Nanobody edits against an antibiotic biosynthesis monooxygenase from Pseudomonadota, candidate by candidate

Target, antibiotic biosynthesis monooxygenase (possibly one domain of the full protein): MSAALKRPRRPRHPETDPEGGTMLGIIATLTIKPGTNAAFEETMGKLAAAVRAGEPGNKLYALHKTDDANVYVMLERYDDQAALDAHRASPHFKDLGRKLGDYLAARPQVQVMQEV
Starting nanobody, numbered sequentially along the chain: QVQLVESGGGLVQAGGSLRLACIASGRASKRFAMAWFRQAPGKEREFVAAIILLDDETYYGESVKGRFTISRDNAKNTVYLQMNRLKPEDTAVYFCAATDVITDLFTGPSDYDFWGQGTQVTVSS

Computed backbone of the complex, before any changes:
Amino acid sequence: MSAALKRPRRPRHPETDPEGGTMLGIIATLTIKPGTNAAFEETMGKLAAAVRAGEPGNKLYALHKTDDANVYVMLERYDDQAALDAHRASPHFKDLGRKLGDYLAARPQVQVMQEV
Amino acid sequence: QVQLVESGGGLVQAGGSLRLACIASGRASKRFAMAWFRQAPGKEREFVAAIILLDDETYYGESVKGRFTISRDNAKNTVYLQMNRLKPEDTAVYFCAATDVITDLFTGPSDYDFWGQGTQVTVSS
Repeated sequence: MSAALKRPRRPRHPETDPEGGTMLGIIATLTIKPGTNAAFEETMGKLAAAVRAGEPGNKLYALHKTDDANVYVMLERYDDQAALDAHRASPHFKDLGRKLGDYLAARPQVQVMQEV
Repeated sequence: QVQLVESGGGLVQAGGSLRLACIASGRASKRFAMAWFRQAPGKEREFVAAIILLDDETYYGESVKGRFTISRDNAKNTVYLQMNRLKPEDTAVYFCAATDVITDLFTGPSDYDFWGQGTQVTVSS
């Protein structure tokens, strides 16, 4: 991912949103090395538990299989940009990033989206 | 656990070229990205370039796009910064940085855990 390709958007005036604030959605596509599935899922499960325990601004953090056995999708939701920034700065997220080199075949593909 | 040693800095005339090298050493470390940052006196550390070692994708700061090229030598654990058409504004201490954390964030100093001591580049007018 380049710094210019998909910059996280600043929260867009959450106090002026008629729906009471604007949450962020994330699709992260994770392509793994063949045969690492069980270890990858275990590691991501520990991360998900840490997110639930330590990130009150996160509202969804769930890993999904796809019809390609080597491709997974993480679905995430955050209250606002500050919550997403806290996730990315957390020790548990950085600890995951250090372990991902054993599993990933490609860099994560991340799409940040704003709820309407 | 990772040690980074920069070389190749020096004095060069405006319009000239320099090639910096960063040699990474250390055991049991997995490096996911390496980068160059620079810092002029009195200024914040500025992102120059990064290479993602998983897929060899490269990224450049706006002030150096088209003039600088980051590359690596897989066999030597070495990352290079080729700096062409140097300007006096490129004068700075250049730092090599590395991280073993795989994320989509690679352009900020806080994204990197390991840093070299820096090498001085001086571009005279």

Every structure and every binding outcome below was computed, and none of it has been measured at the bench.

1. The first candidate is E57D+D104I, with position 57 in CDR2 and 104 in CDR3. The double variant is predicted to show poorer binding, so the starting design stays the incumbent. E57D keeps the negative charge on a shorter side chain, while D104I swaps a charge for a greasy branched group. Neither the old nor the new residues have a reliably modelled placement on the target, so the contacts can't say which edit hurts.

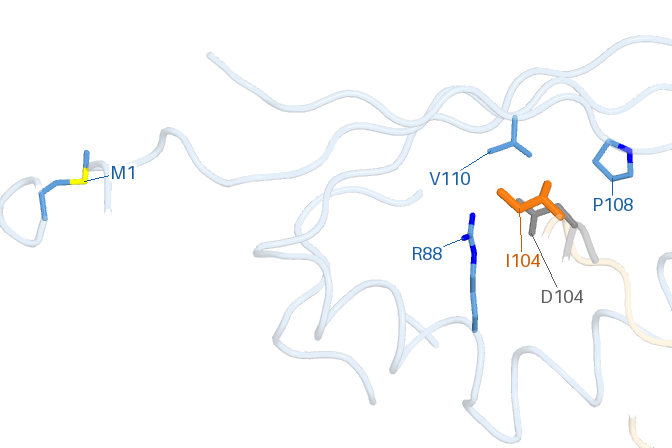
Close-up of D104I, with the old side chain in gray, the new one in orange and target residues M1, R88, P108 and V110 in blue. Here and below, any dashes link polar atoms that lie close in one sampled model; the text follows the consensus of the predictions, so the two can differ.

2. Next is F32E+I102F, one edit in CDR1 and one in CDR3. The pair may render the binder less potent at binding the target than the incumbent, by prediction, and it is dropped. F32E replaces an aromatic ring with a negative charge; I102F replaces a branched aliphatic chain with a larger ring. There is still no dependable model of how either version sits on the target, so the cause stays open.

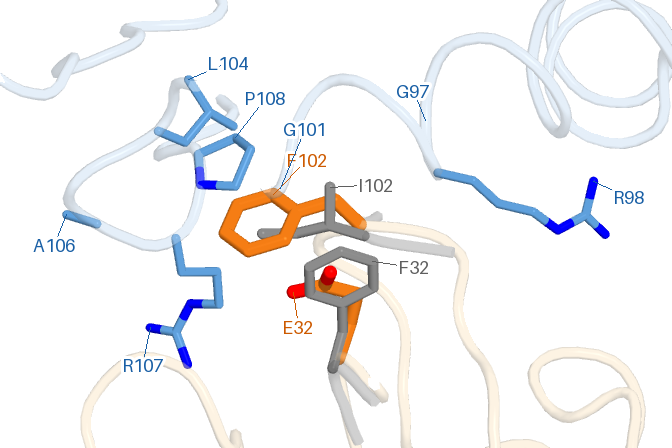
Close-up of I102F and F32E, with target residues G97, R98, G101, L104, A106, R107 and P108.

3. L54W+Y59Q changes two CDR2 positions. The double variant is a predicted keeper; it is expected to bind the target better, and both edits carry forward. L54 had no trustworthy placement before. W54 now has one, lying against the target's G101, L104, A106 and R107. Q59 makes no steady contact. A likely reason is that the broad indole covers more of this mostly nonpolar patch than leucine could, though Y59Q isn't tested separately.

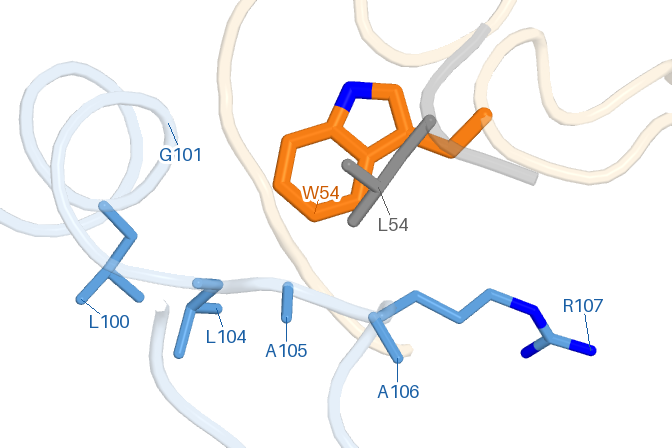
Close-up of L54W, with target residues L100, G101, L104, A105, A106 and R107.

4. W54Y+D104E goes back to CDR2 position 54 and CDR3 position 104. The double variant is predicted to show poorer binding, so W54 and D104 stay. In the incumbent, W54 covers G101, L104, A106 and R107, while D104 pairs its charge with the target's R88 and also touches V110. With both edits in, neither residue is placed with confidence. Tyrosine's smaller ring may fill the patch less well, but glutamate's extra length could matter too.

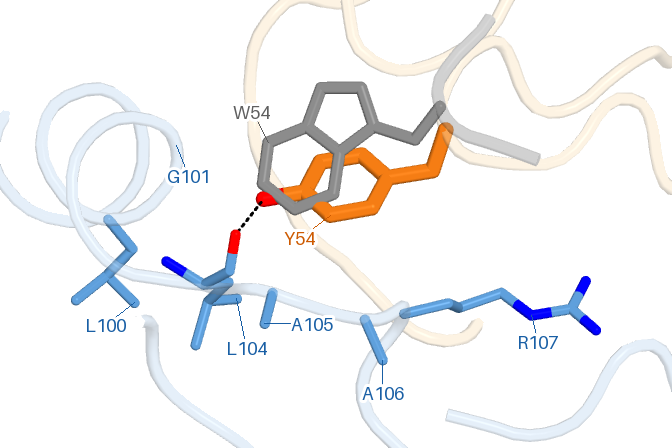
Close-up of W54Y, with target residues L100, G101, L104, A105, A106 and R107.

5. V101I+L105I makes two conservative swaps in CDR3. The pair may render the binder about equally potent at binding the target, by prediction, and the incumbent is left as it is. V101 rests on the target's K94, G97 and R98; I101 keeps K94 and R98 but loses G97. Position 105 sits against R88 with either residue. All four side chains are aliphatic and similar in size, which probably explains why so little changes.

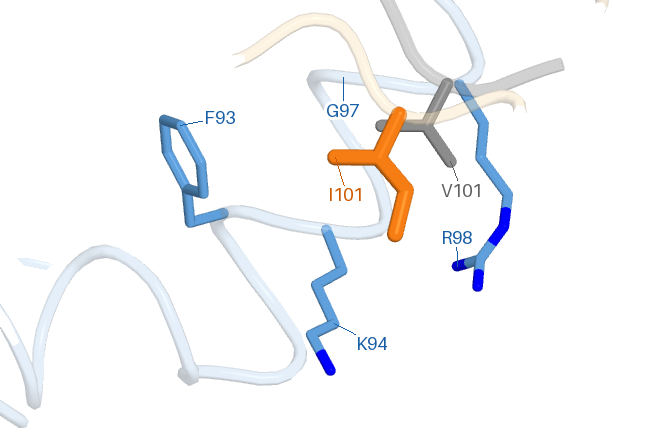
Close-up of V101I, with target residues F93, K94, G97 and R98.

6. I102V+D113E trims one CDR3 side chain by a carbon and lengthens another by one. The double variant is a predicted keeper, expected to bind the target better, and both edits carry forward. The contact list doesn't explain it. V102 still sits on L100 and P108 but loses I102's touch on G97 and its backbone-to-backbone hydrogen bond there. D113 had a salt bridge with R98, whereas E113 only grazes K94 and R98. D104 also lets go of V110.

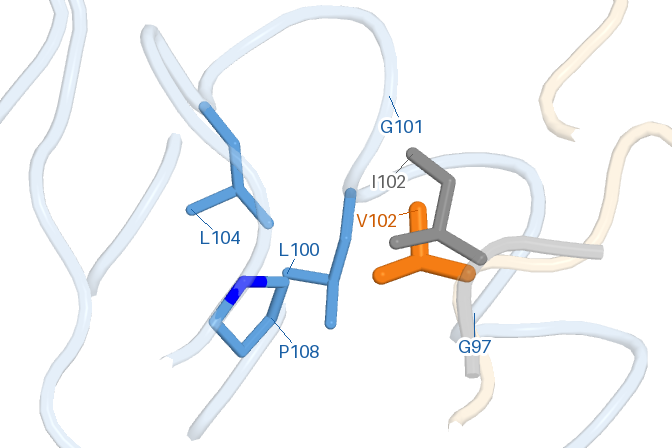
Close-up of I102V, with target residues G97, L100, G101, L104 and P108.

7. V102F+E113D puts a large ring at 102 and returns 113 to aspartate. The double variant is predicted to show poorer binding, so V102 and E113 remain. On paper it gains: F102 has a backbone-to-backbone hydrogen bond with G97, and D113 forms salt bridges with K94 and R98. But F102 trades L100 and P108 for G101 and L104, W54 loses G101, and E57 no longer rests on R107. The ring's bulk may be disturbing its neighbors.

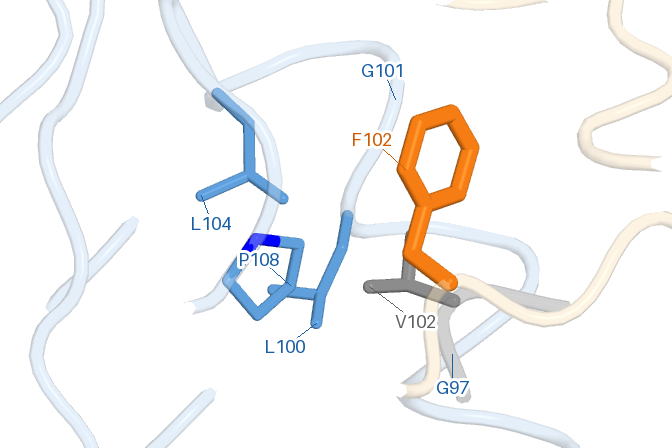
Close-up of V102F, with target residues G97, L100, G101, L104 and P108.

8. D104T+S110G alters two more CDR3 positions. The pair may render the binder far less potent at binding the target, by prediction, and it is dropped. D104 holds a salt bridge with the target's R88; T104, which is uncharged, rests on V110 instead. Position 110 keeps its backbone hydrogen bond to K94 either way. Losing the charge pair is a plausible part of the damage, though glycine's added flexibility at 110 could contribute.

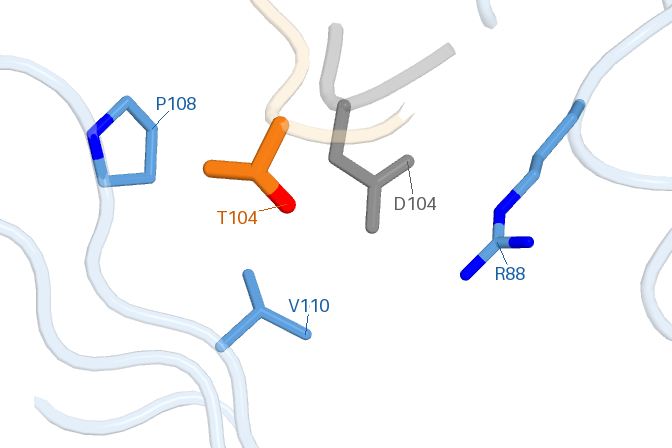
Close-up of D104T, with target residues R88, P108 and V110.

9. F106G+E113Y removes one CDR3 side chain altogether and swaps an acid for an aromatic. The double variant is a predicted drop, expected to bind the target worse. F106 only grazed R107, and G106 reaches nothing steadily. E113 lay near K94 and R98; Y113 sits on K94 alone. L105 also leaves R88, and S110 loses its backbone hydrogen bond to K94. Tyrosine has no negative charge to offer this basic pair, which may be one reason.

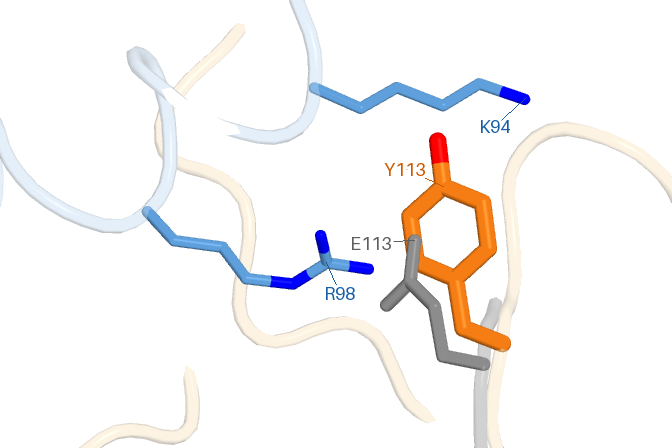
Close-up of E113Y, with target residues K94 and R98.

10. I52F+L53I is a neighboring pair in CDR2. The double variant is predicted to show poorer binding, so the incumbent holds. Position 52 rests on the target's R107 before and after, and position 53 has no steady contact in either form. Elsewhere D104 picks up V110 while W54 loses G101. The larger ring at 52 may be nudging the tryptophan, but with two edits present that is only a guess.

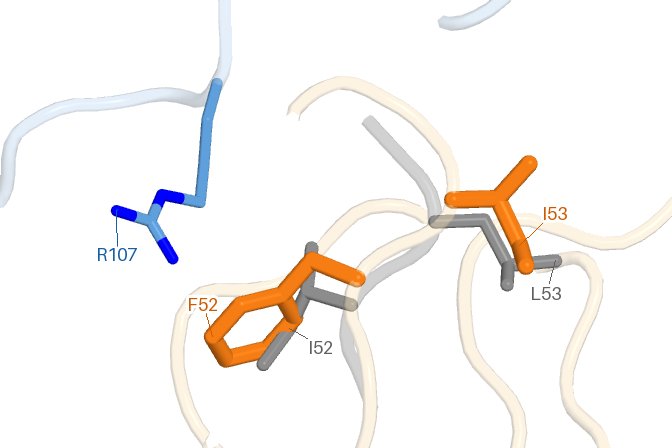
Close-up of I52F and L53I, with target residue R107.

11. I52F now comes alone. It may render the binder less potent at binding the target than the incumbent, by prediction, and I52 stays. This isolates the edit: phenylalanine is unfavorable here even without L53I. F52 still touches R107, but F32 shifts from R107 to G101, W54 loses G101, and E57 comes off R107. D104 does gain V110. Extra bulk at 52 seems to cost the surrounding residues more than it earns itself.

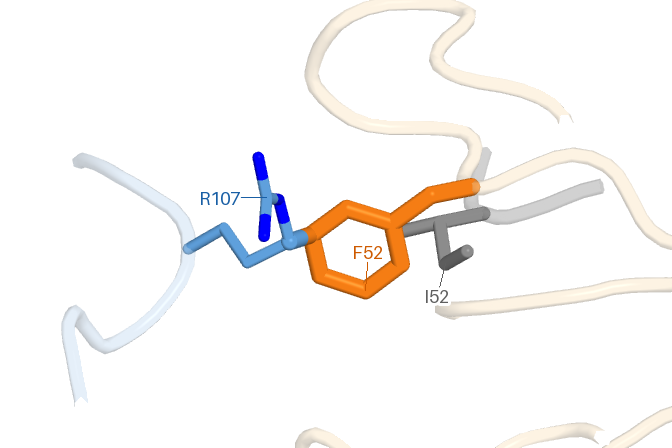
Close-up of I52F, with target residue R107.

12. L105V shortens a single CDR3 side chain. The variant is a predicted keeper, expected to bind the target better, and V105 joins the incumbent. As it is the only edit, the gain belongs to it. The contacts say little about why: leucine and valine both rest on the target's R88, and the one listed difference is that D104 now touches V110. The smaller side chain may simply leave its neighbor more room.

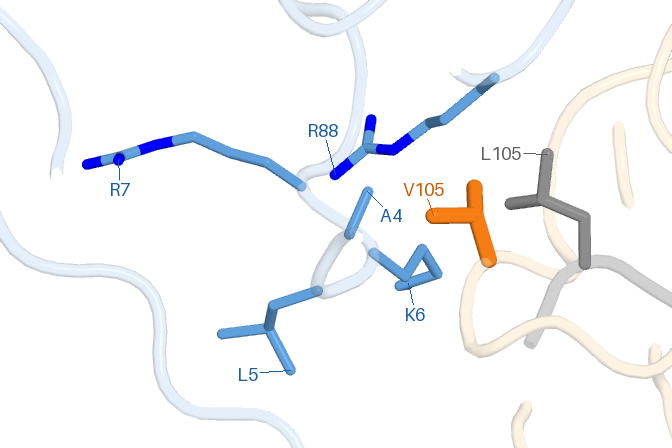
Close-up of L105V, with target residues A4, L5, K6, R7 and R88.

13. V101L+E113R enlarges one CDR3 residue and reverses the charge of another. The double variant is predicted to show poorer binding, and neither edit is kept. L101 keeps K94, G97 and R98 and adds F93. E113, modelled in the incumbent with a salt bridge to K94, becomes an arginine crowding the target's R98, like charge against like. That repulsion is the likeliest problem. D111 gains a salt bridge with K94, but the backbone hydrogen bonds of V102 to G97 and S110 to K94 disappear.

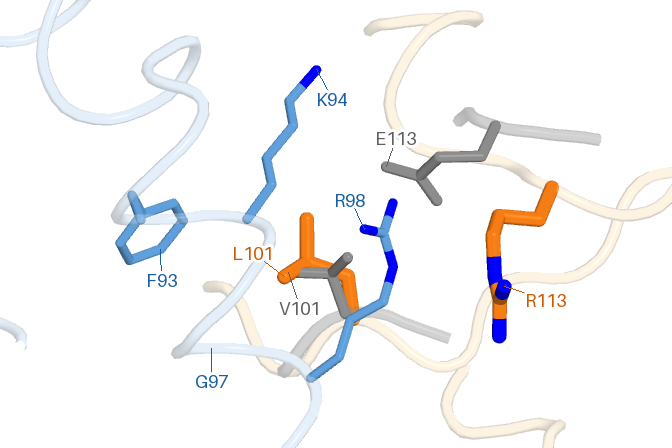
Close-up of V101L and E113R, with target residues F93, K94, G97 and R98.

14. W54L+E113D revisits 54 in CDR2 and 113 in CDR3. The pair may render the binder far less potent at binding the target, by prediction, so W54 and E113 stay. L54 touches L104, A105 and A106 but gives up G101 and R107. D113 meanwhile holds salt bridges with both K94 and R98, where E113 had only K94. The lost aromatic surface at 54 looks the more probable culprit, though the two edits aren't separated.

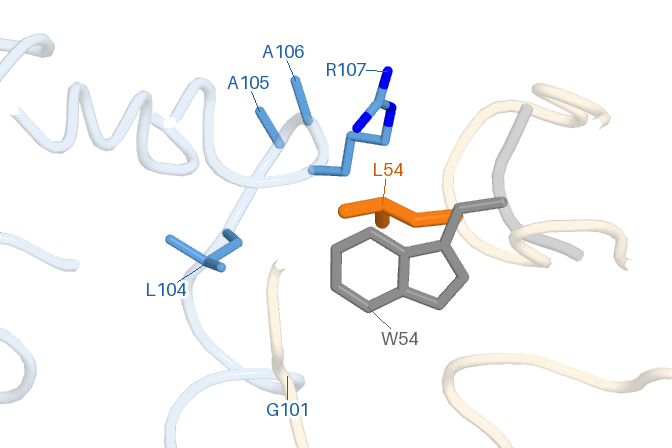
Close-up of W54L, with target residues G101, L104, A105, A106 and R107.

15. I52F+G108Q pairs the CDR2 phenylalanine with a CDR3 change. The double variant is a predicted drop, expected to bind the target far worse. F52 rests on R107 just as I52 does, and position 108 makes no steady contact as glycine or glutamine. W54 again loses G101. I52F was unfavorable alone; the larger drop here may mean that a bulkier, less flexible residue at 108 strains the loop, but no contact shows it.

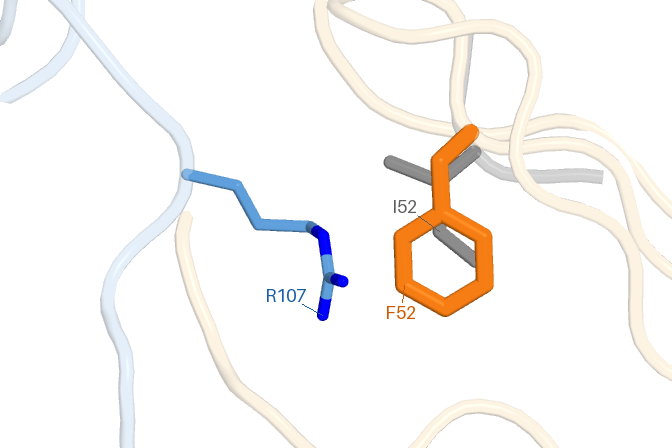
Close-up of I52F, with target residue R107.

16. D100Y+T107P changes two CDR3 positions. The double variant is predicted to show poorer binding, and the incumbent stands. D100 has a salt bridge with the target's R98; Y100 merely brushes G97 and R98. Position 107 has no steady contact either way. The whole binder shifts: new contacts form at R107 and K94, while D55 leaves R107, V105 leaves R88, and S110 loses K94. Losing the charge at 100 is a sensible suspect, but proline could also reshape the loop.

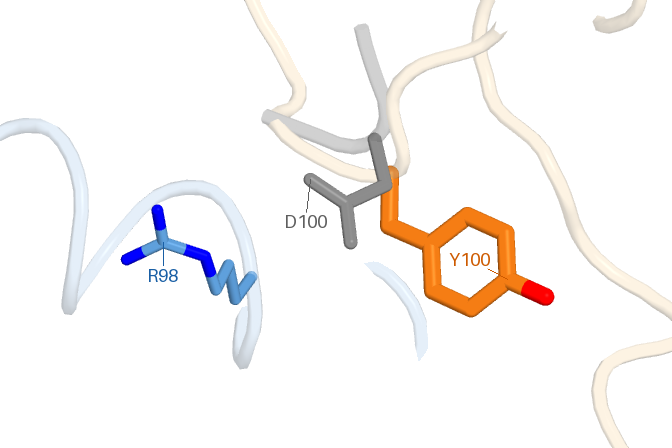
Close-up of D100Y, with target residue R98.

17. D104F+E113D swaps an acid for an aromatic ring and shortens another acid, both in CDR3. The pair may render the binder more potent at binding the target than the incumbent, by prediction, and both edits are kept. D104 touched only V110; F104 reaches I26, R88 and V110, probably because a large ring suits this partly greasy pocket. D113 has salt bridges with K94 and R98, where E113 had K94 alone, and D111 gains one with R88. The two contributions can't be separated.

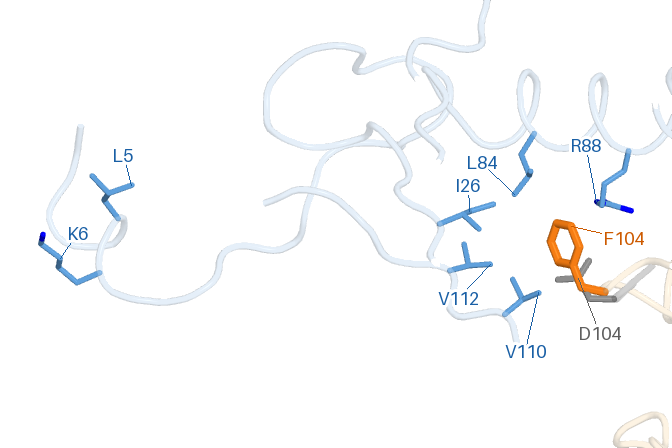
Close-up of D104F, with target residues L5, K6, I26, L84, R88, V110 and V112.

That last candidate is the overall best, predicted to bind far better than the start, with a moderately confident interface. It differs from the start by L54W, Y59Q, I102V, D104F and L105V; position 113 is back to its original aspartate.

Final nanobody: QVQLVESGGGLVQAGGSLRLACIASGRASKRFAMAWFRQAPGKEREFVAAIILWDDETQYGESVKGRFTISRDNAKNTVYLQMNRLKPEDTAVYFCAATDVVTFVFTGPSDYDFWGQGTQVTVSS

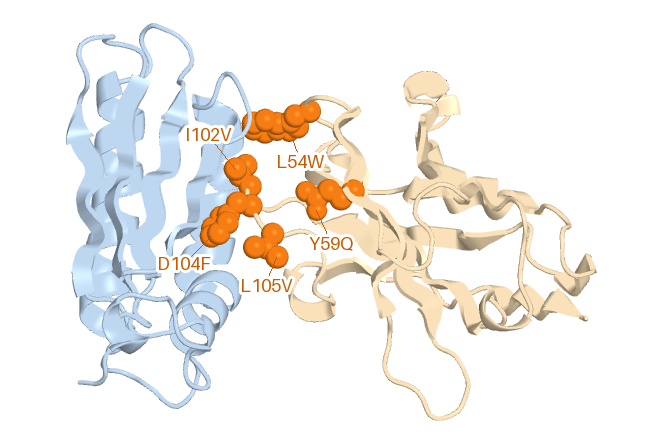
The whole final complex, with the target in pale blue, the binder in pale orange and the side chains that differ from the start as orange spheres.

What does this target want from a binder? The predictions favor a broad aromatic at 54, over G101, L104, A106 and R107; tryptophan did better than leucine or tyrosine, though always alongside another edit. Around R107, keep I52 rather than phenylalanine, the clearest negative here, and keep the acids D55 and E57, which form salt bridges with it.

In CDR3, the basic residues K94, R98 and R88 call for negative charge. Keep D100 and an acid at 113, and avoid tyrosine or arginine there. Aspartate against glutamate at 113 is unsettled, since each arrived in a favorable pair. Position 104 favors phenylalanine against I26, R88 and V110; isoleucine, glutamate and threonine all sat in losing pairs. Small aliphatics suit the rest: valine at 105 is supported by a single edit, valine at 102 only by pairs, and at 101 isoleucine brings no gain while leucine appeared in a losing pair. More contacts did not always mean a better prediction, so treat a contact list as a clue and test edits singly where possible.